Designing a minibinder against FlgN

The target is the flagellar protein FlgN from a Rhodospirillaceae bacterium.

Target sequence: MTEPRLVIENFVDTMTQLMELLTAETNILNNNNYNELEPIQTRKLHLSKAYEDAQRKLQEQQNSLDCLNEDERQDLRDLYKKFRGVLSENMIVLRGSHDATERVIELVIDAVKKERGSQTQSIPAFKARPQGYKAYASA

Starting binder sequence: DNAWARAALRVLREARKRGESDETIIARLERVRDRFRRPVRRWRRRWQRIFGDDPSDIPRILGDDDRRR

Structure prediction before any mutation:
């Protein structure tokens, strides 16, 4: 059984550290500093795990909140709402960057393949005149 | 808008300027795509744990402040 105040403090500390890191990552993505993205992923994983463990502990020892007065509870609720907002914004930006990149890359790959296919496809098949096709009023 | 899309287009432009083969261009573009894919996939799993059903009762645990006045 963990001391109630320690349960709350660890929850706050891990939330705060994860918020700061995700805010930094969101800024990295918005500022196109992609060489800075990979180094933070290990810390993001570790903080995410620490947060999950702290959250689980709070869920297991919900009575820990009874040590807080009304102002402290409101502060914690406000902090959690901010944390969820930071998480949501970070995932939206990260997913948006990924989806847009994949779409553009797929379009570019397809364009390269079409150019290659047009160059290597049988030119006689394209140059084979469709005798009479255009002479008829085909729609 | 997307910085990775701009990086991919820059890779294509520069590779064609150098006369690189289509196979090389495609491989470079796939490498750009893969640099994003792994972080997003890992984070999506974390997202579901943090915001999914297991963490979904945190607002309830914290949040009936109105009752506690």
């Amino acid at each position: 059984m963990t001391e109630p105040r320690l349960v709350i403090e660890n929850f706050v500390d891990t939330m705060t550290q994860l918020m700061e890191l995700l805010t930094a990552e969101t800024n990295i993505l918005n500022n196109n500093n992609y060489n800075e993205l990979e180094p933070i992923q290990t810390r993001k994983l570790h903080l995410s795990k620490a947060y999950e463990d702290a959250q689980r502990k709070l869920q297991e020892q919900q009575n820990s909140l009874d040590c807080l007065n009304e102002d402290e509870r409101q502060d914690l609720r406000d902090l959690y709402k901010k944390f969820r907002g930071v998480l949501s914004e970070n995932m939206i930006v990260l997913r948006g960057s990924h989806d847009a990149t994949e779409r553009v890359i797929e379009l570019v790959i397809d364009a390269v393949k079409k150019e290659r296919g047009s160059q290597t496809q049988s030119i006689p098949a394209f140059k084979a005149r469709p005798q009479g096709y255009k002479a008829y009023a085909s729609a | 808008d997307n910085a990775w899309a701009r990086a991919a287009l820059r890779v294509l432009r520069e590779a064609r300027k150098r006369g690189e083969s289509d196979e090389t261009i495609i491989a470079r573009l796939e490498r750009v795509r893969d640099r994003f894919r792994r972080p997003v996939r890992r984070w999506r799993r974390r997202w579901q744990r943090i915001f999914g059903d297991d963490p979904s009762d945190i607002p309830r645990i914290l949040g009936d402040d109105d009752r506690r006045r």

Every structure and binding effect described here is computed rather than measured.

1. What happens on changing binder alanine 3 to lysine? Prediction: Computed binding stays about level. The first-helix alanine rests against target Asn32 and Tyr34, whereas lysine finds no lasting partner. The binder shifts and makes contacts elsewhere, perhaps compensating. The starting binder remains the parent sequence.

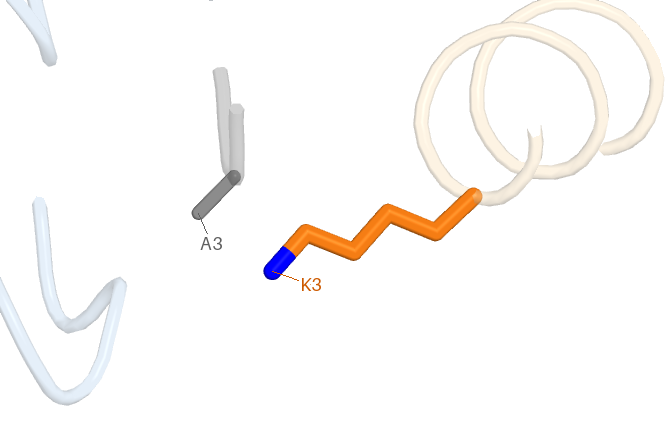
Alanine 3 to lysine, old side chain gray and new orange, with no target residue (blue in other close-ups) near enough to draw. Only one of the repeated predictions is pictured each time, with dashes for its possible hydrogen bonds; a bond that most other predictions lack is treated as absent in the text.

2. What about asparagine 2 to histidine, arginine 44 to methionine and glycine 63 to tyrosine? Prediction: Expected affinity hardly moves. In the second helix, methionine replaces a like-charge pairing near target Arg95 with packing against Met91 and Arg95. Loop residue 63 trades a backbone hydrogen bond to target Arg77 for packing, and position 2 stays unengaged.

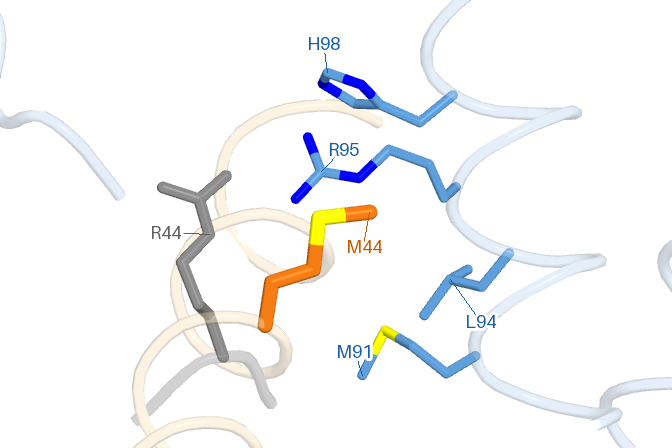
Arginine 44 to methionine, with target Met91, Leu94, Arg95 and His98.

3. How does arginine 37 to asparagine fare? Prediction: The calculation has no clear preference. This second-helix edit gives up a salt bridge to target Glu102 and adds a hydrogen bond to His98, plausibly an even exchange.

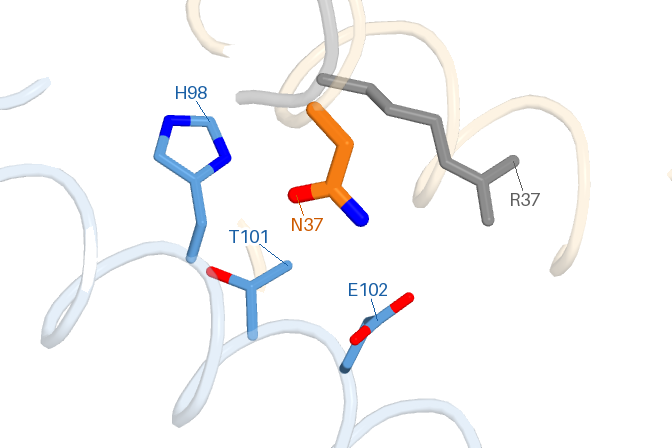
Arginine 37 to asparagine, with target His98, Thr101 and Glu102.

4. What follows from alanine 8 to leucine, glutamate 30 to methionine and phenylalanine 36 to tyrosine? Prediction: The modelled interaction is about as strong as before. Binder Leu8 only grazes the target, Met30 settles against target Ile109, and Tyr36 reaches target Tyr34 as well as Thr101. Losses elsewhere, including a hydrogen bond to target Ser48, may offset this packing.

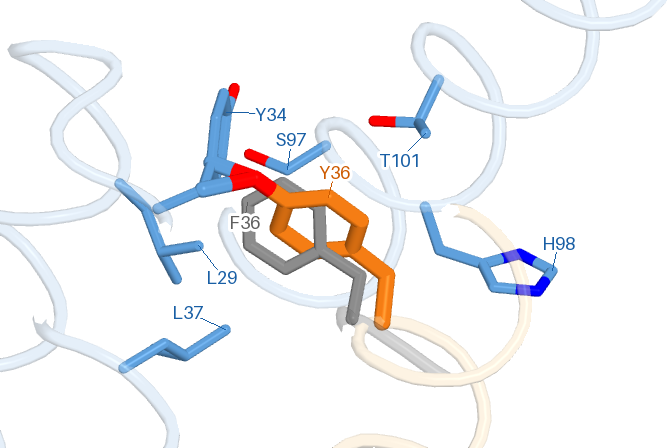
Phenylalanine 36 to tyrosine, with target Tyr34, His98 and Thr101.

5. Does changing arginine 68 to tyrosine matter? Prediction: Computed binding is essentially unchanged. Neither side chain makes a stable target contact from this position in the binder's tail.

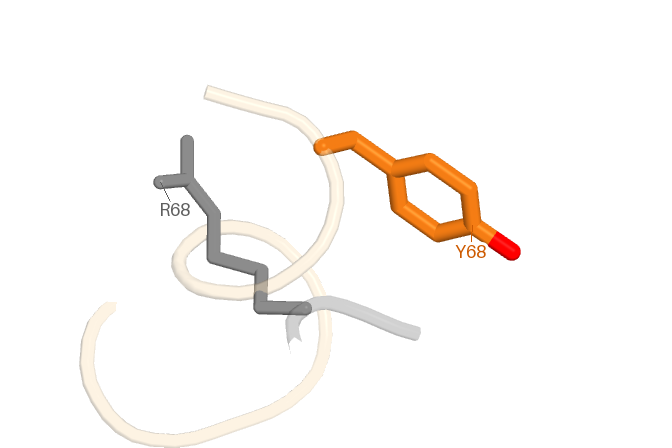
Arginine 68 to tyrosine, with no target residue near enough to draw.

6. What comes of valine 32 to methionine, tryptophan 43 to serine and proline 55 to glutamine? Prediction: The design roughly ties with the parent sequence. In the second helix, tryptophan lies against target Lys44, Ser48 and Leu94. The much smaller serine hydrogen-bonds to Lys44 and touches Met91, which may compensate. Binder Met32 only brushes target Ile105, and loop position 55 remains free.

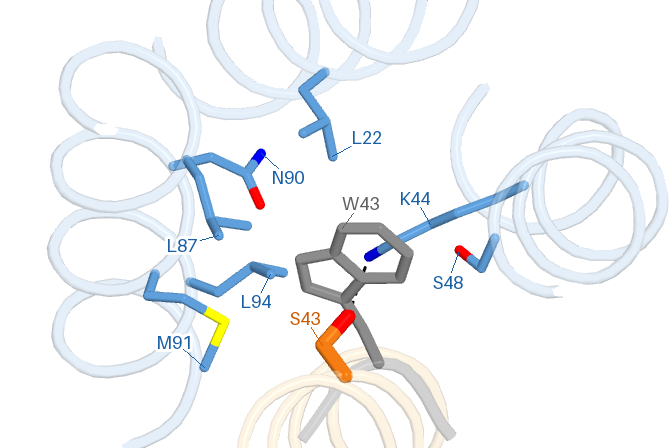
Tryptophan 43 to serine, with target Lys44, Ser48, Met91 and Leu94.

7. What is the effect of isoleucine 26 to tyrosine? Prediction: The edit is expected to enhance affinity greatly. This second-helix residue keeps target Ile109 and Val112, nonpolar partners suited to an aromatic ring, and leaves Lys113. The gain may come from the accompanying shift, which brings binder Ala8 onto target Leu107 and Val108, and binder Val11 onto that same valine. This design becomes the parent sequence.

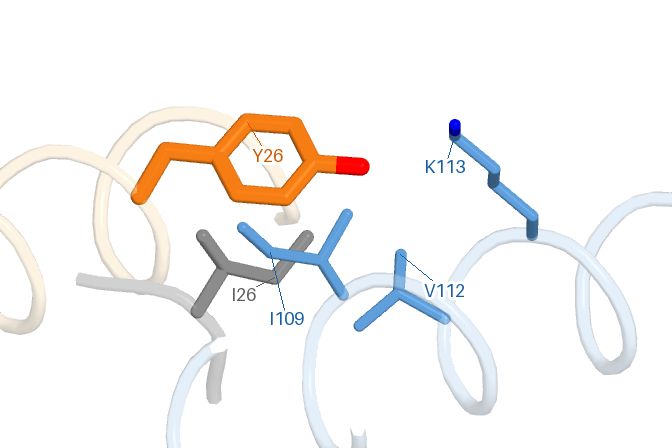
Isoleucine 26 to tyrosine, with target Ile109, Val112 and Lys113.

8. How does phenylalanine 51 to methionine compare? Prediction: Computed binding goes down. Late in the second helix, phenylalanine sits among target Tyr51, Phe83, Arg84 and Leu87. Methionine adds a backbone hydrogen bond to Arg84 but loses both aromatic neighbours as the pose moves, suggesting that ring packing helps in this setting.

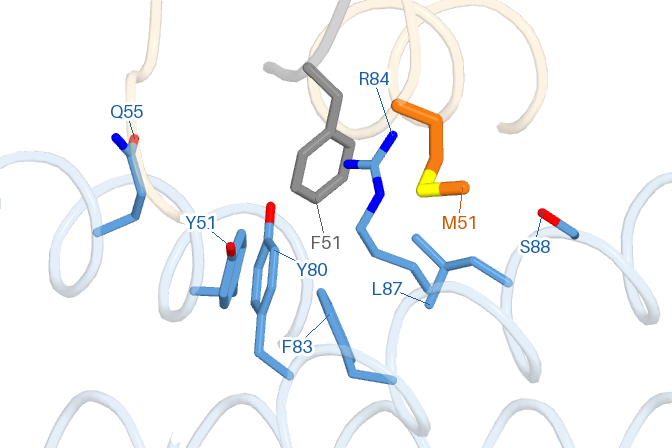
Phenylalanine 51 to methionine, with target Tyr51, Phe83, Arg84 and Leu87.

9. What does arginine 13 to leucine do? Prediction: The modelled interaction gets weaker. Neither residue holds a target contact, so there is no direct explanation. Elsewhere in the first helix, binder Trp4 moves from target Ala100 and Val104 to Tyr34 and Thr101.

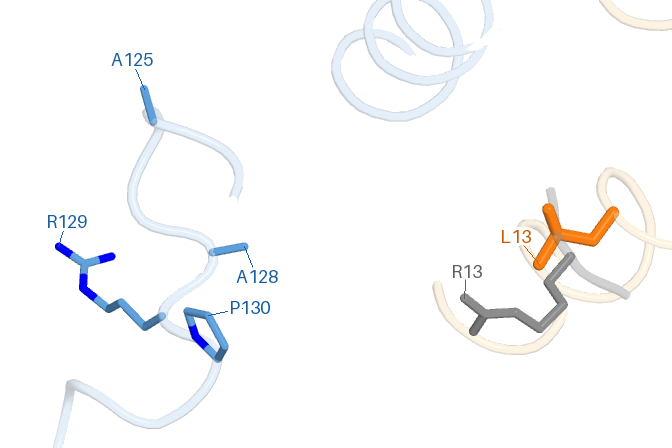
Arginine 13 to leucine, with target Ala125, Ala128, Arg129 and Pro130.

10. And isoleucine 25 to arginine? Prediction: The edit is strongly disfavored by the calculation. The second-helix isoleucine only skims target Val108, yet with arginine the binder cannot be placed reliably. A long, charged side chain may fit poorly beside this nonpolar surface.

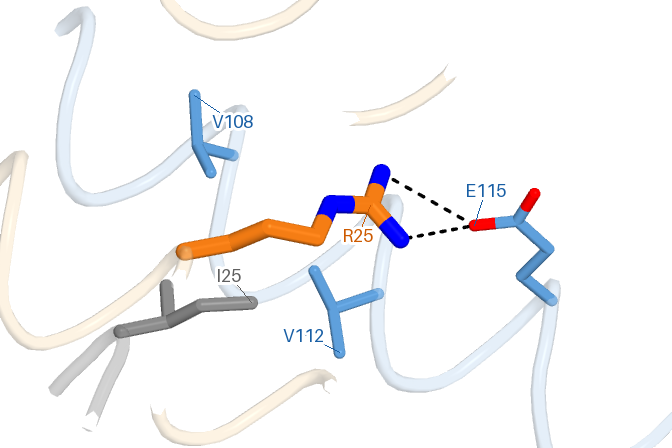
Isoleucine 25 to arginine, with target Val108, Val112 and Glu115.

11. What happens with alanine 7 to asparagine? Prediction: Computed binding goes down sharply. The first-helix alanine sits against target Val104, and the edited binder has no dependable modelled position. A larger, polar group may be hard to accommodate while this site faces valine.

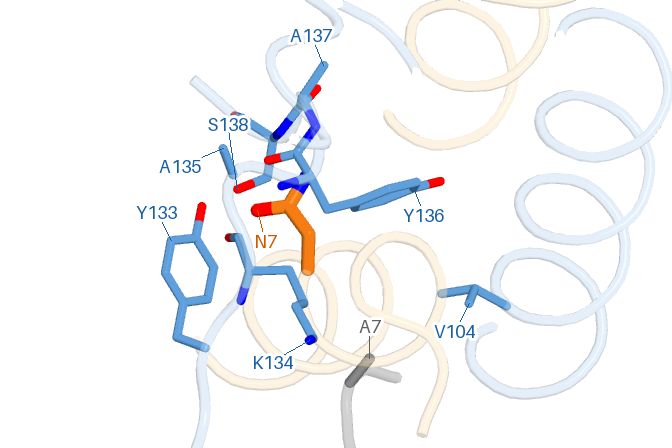
Alanine 7 to asparagine, overlaid on the parent sequence's pose, with target Val104 and Tyr133 through Ser138.

12. How do tryptophan 4 to phenylalanine, arginine 46 to glutamate and isoleucine 58 to phenylalanine fare together? Prediction: The design comes out far behind. Binder Phe4 moves toward target Tyr34 and Thr101, while third-helix Phe58 reaches target Phe11 and Leu58. Position 46 loses its hydrogen bond to target Ser48 and salt bridge to Glu52. Repulsion between the glutamates is plausible, though no edit is isolated.

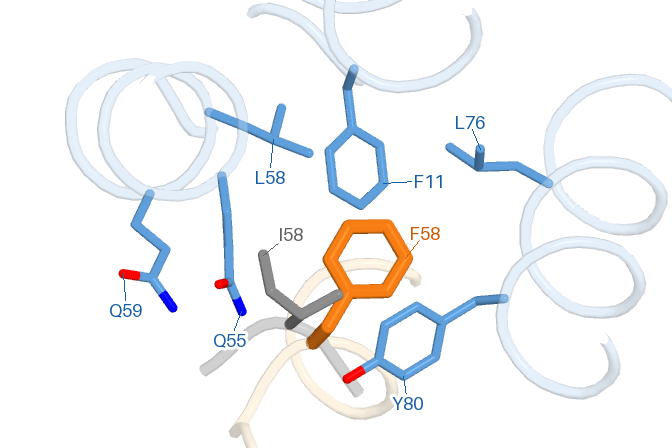
Isoleucine 58 to phenylalanine, with target Phe11, Leu58 and Tyr80.

13. What about tryptophan 4 to glutamate, tryptophan 47 to serine and isoleucine 58 to phenylalanine? Prediction: Expected affinity is little changed. Binder Glu4 forms a salt bridge with target Arg103, and position 47 exchanges target Leu18, Ser48 and Leu87 for Met91. Binder Phe58 again adds target Phe11 and Leu58, so it seems unlikely to explain the previous drop alone.

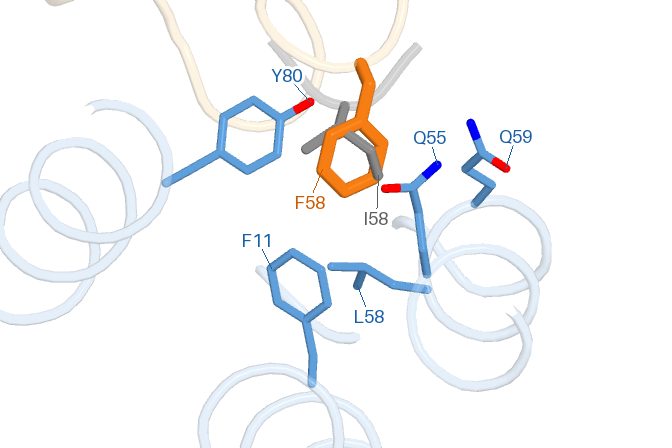
Isoleucine 58 to phenylalanine, with target Phe11, Gln55, Leu58, Gln59 and Tyr80.

14. What results from leucine 12 to alanine, aspartate 22 to proline and arginine 46 to tryptophan? Prediction: The modelled interaction gets much stronger. Binder Trp46 replaces the salt bridge to target Glu52 with a hydrogen bond and lays its ring against Ser48, Tyr51 and Leu87. In the second helix, Pro22 keeps target Val112, shedding both a like-charge encounter with Glu115 and a salt bridge to Arg116. The pose shifts, with binder Ala12 meeting target Val108 and binder Asn2 hydrogen-bonding to target Ser97 and Thr101. All three edits enter the parent sequence, their separate contributions unresolved.

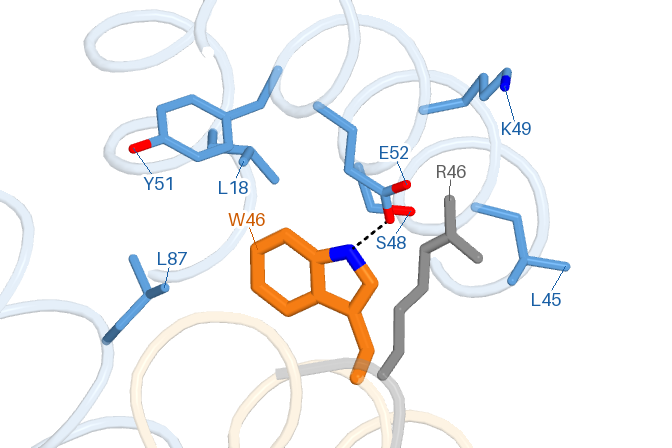
Arginine 46 to tryptophan, with target Ser48, Tyr51, Glu52 and Leu87.

15. Where do phenylalanine 51 to methionine, isoleucine 58 to phenylalanine and isoleucine 61 to valine lead? Prediction: Computed binding holds roughly steady. Binder Met51 again loses target Phe83 and gains a backbone hydrogen bond to Arg84. In the third helix, Phe58 keeps the same partners, and the shorter Val61 retains target Gln62 but not Gln59. The new pose or companion edits may cushion methionine's earlier cost.

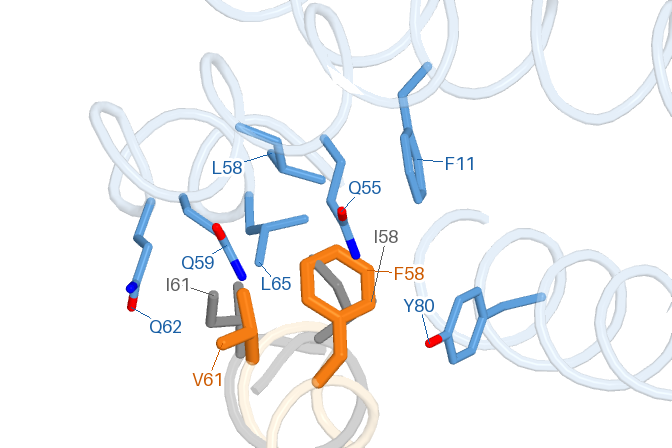
Isoleucine 58 to phenylalanine and isoleucine 61 to valine, with target Phe11, Gln59, Gln62 and Tyr80.

16. What of tyrosine 26 to tryptophan, aspartate 57 to serine and isoleucine 61 to tyrosine? Prediction: Together they are expected to reduce affinity greatly. Binder Trp26 trades target Val112 for Lys113, and loop residue 57 swaps its hydrogen bond to target Gln59 for a backbone one to Arg84. Binder Tyr61 gains target Gln55, Leu58 and Leu65, while the first helix loses contacts with target Leu29 and Thr101. No single edit can be blamed.

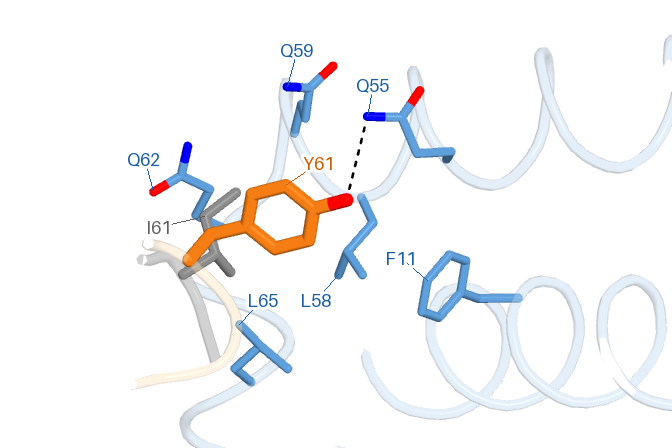
Isoleucine 61 to tyrosine, with target Gln55, Leu58, Gln59, Gln62 and Leu65.

17. How does tryptophan 46 to glutamine turn out? Prediction: It falls far behind the parent sequence. Glutamine hydrogen-bonds to target Ser48 but gives up the packing against Tyr51 and Leu87 and the bond to Glu52. This lone edit suggests that the broad ring matters here, perhaps also by steadying distant contacts with target Leu29 and Ser97.

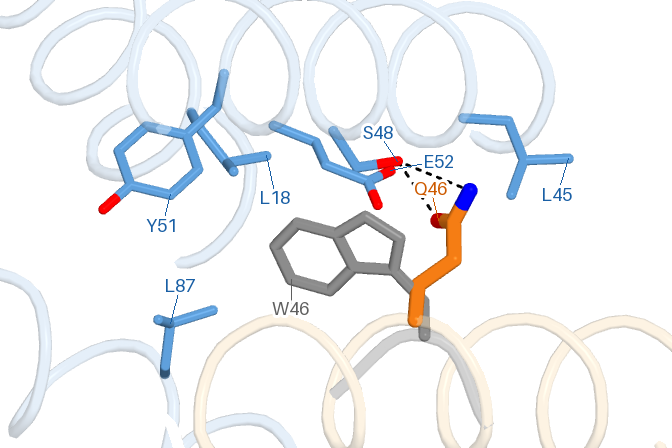
Tryptophan 46 to glutamine, with target Ser48, Tyr51, Glu52 and Leu87.

18. What follows from alanine 7 to asparagine, arginine 28 to alanine and proline 59 to alanine? Prediction: The modelled interaction stays much the same. Position 7 now faces target Tyr34 rather than Val104, and asparagine hydrogen-bonds to it, which may explain why it is tolerated this time. Position 28 remains unengaged, and binder Ala59 largely lets go of target Tyr80.

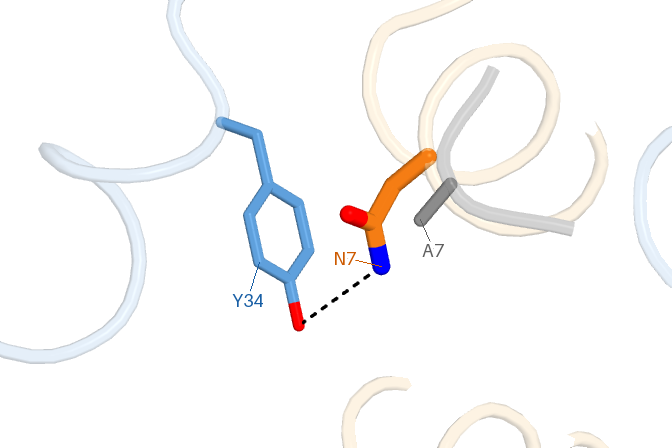
Alanine 7 to asparagine, with target Tyr34.

19. What comes of alanine 3 to glutamate, isoleucine 50 to leucine and aspartate 57 to serine? Prediction: The combination is heavily disfavored by the calculation. Position 3 loses its packing and backbone hydrogen bond with target Leu29, bonding instead to Asn32, Tyr34 and Asn35. Binder Leu50 adds target Tyr51, and binder Ser57 releases target Gln59. Both designs carrying Ser57 fall far behind, but both also lose the Leu29 bond, so the cause is uncertain.

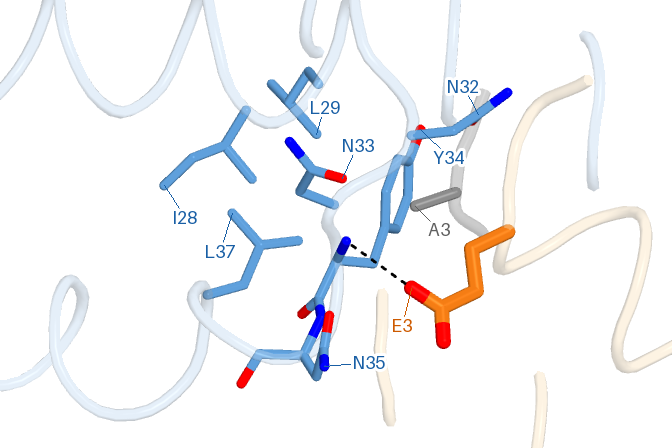
Alanine 3 to glutamate, with target Leu29, Asn32, Tyr34 and Asn35.

Design 14 is the best overall in the prediction. It carries leucine 12 to alanine, aspartate 22 to proline, isoleucine 26 to tyrosine and arginine 46 to tryptophan. Its interface is confidently modelled, and its computed binding is far stronger than the starting binder's.

Final binder sequence: DNAWARAALRVAREARKRGESPETIYARLERVRDRFRRPVRRWRRWWQRIFGDDPSDIPRILGDDDRRR

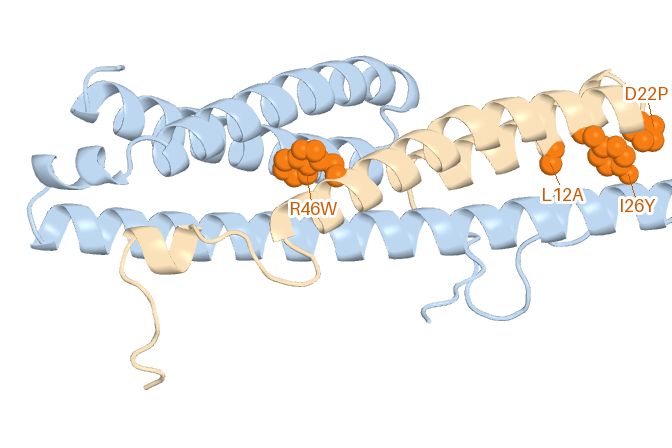
The final complex, target pale blue and binder pale orange, with side chains that differ from the start as orange spheres.

What does this target want from a binder? The predictions most clearly favor two aromatic residues on the second helix: tyrosine at 26, against target Ile109 and Val112, and tryptophan at 46, against target Tyr51 and Leu87 with a hydrogen bond to Glu52. Compact, uncharged Ala12 and Pro22 in the binder meet target Val108 and Val112, though they are supported only as part of a combination.

Less firmly, the predictions favor keeping binder Phe51 beside target Phe83, small Ala3 against target Leu29, and Asp57 in the binder's loop. Nonpolar residues at binder positions 58 and 61 extend the interface toward target Tyr80 and Gln62 and tolerate some change in size. The predictions argue against arginine at 25, leucine at 13, glutamine and possibly glutamate at 46, and asparagine at 7 when it faces a nonpolar partner.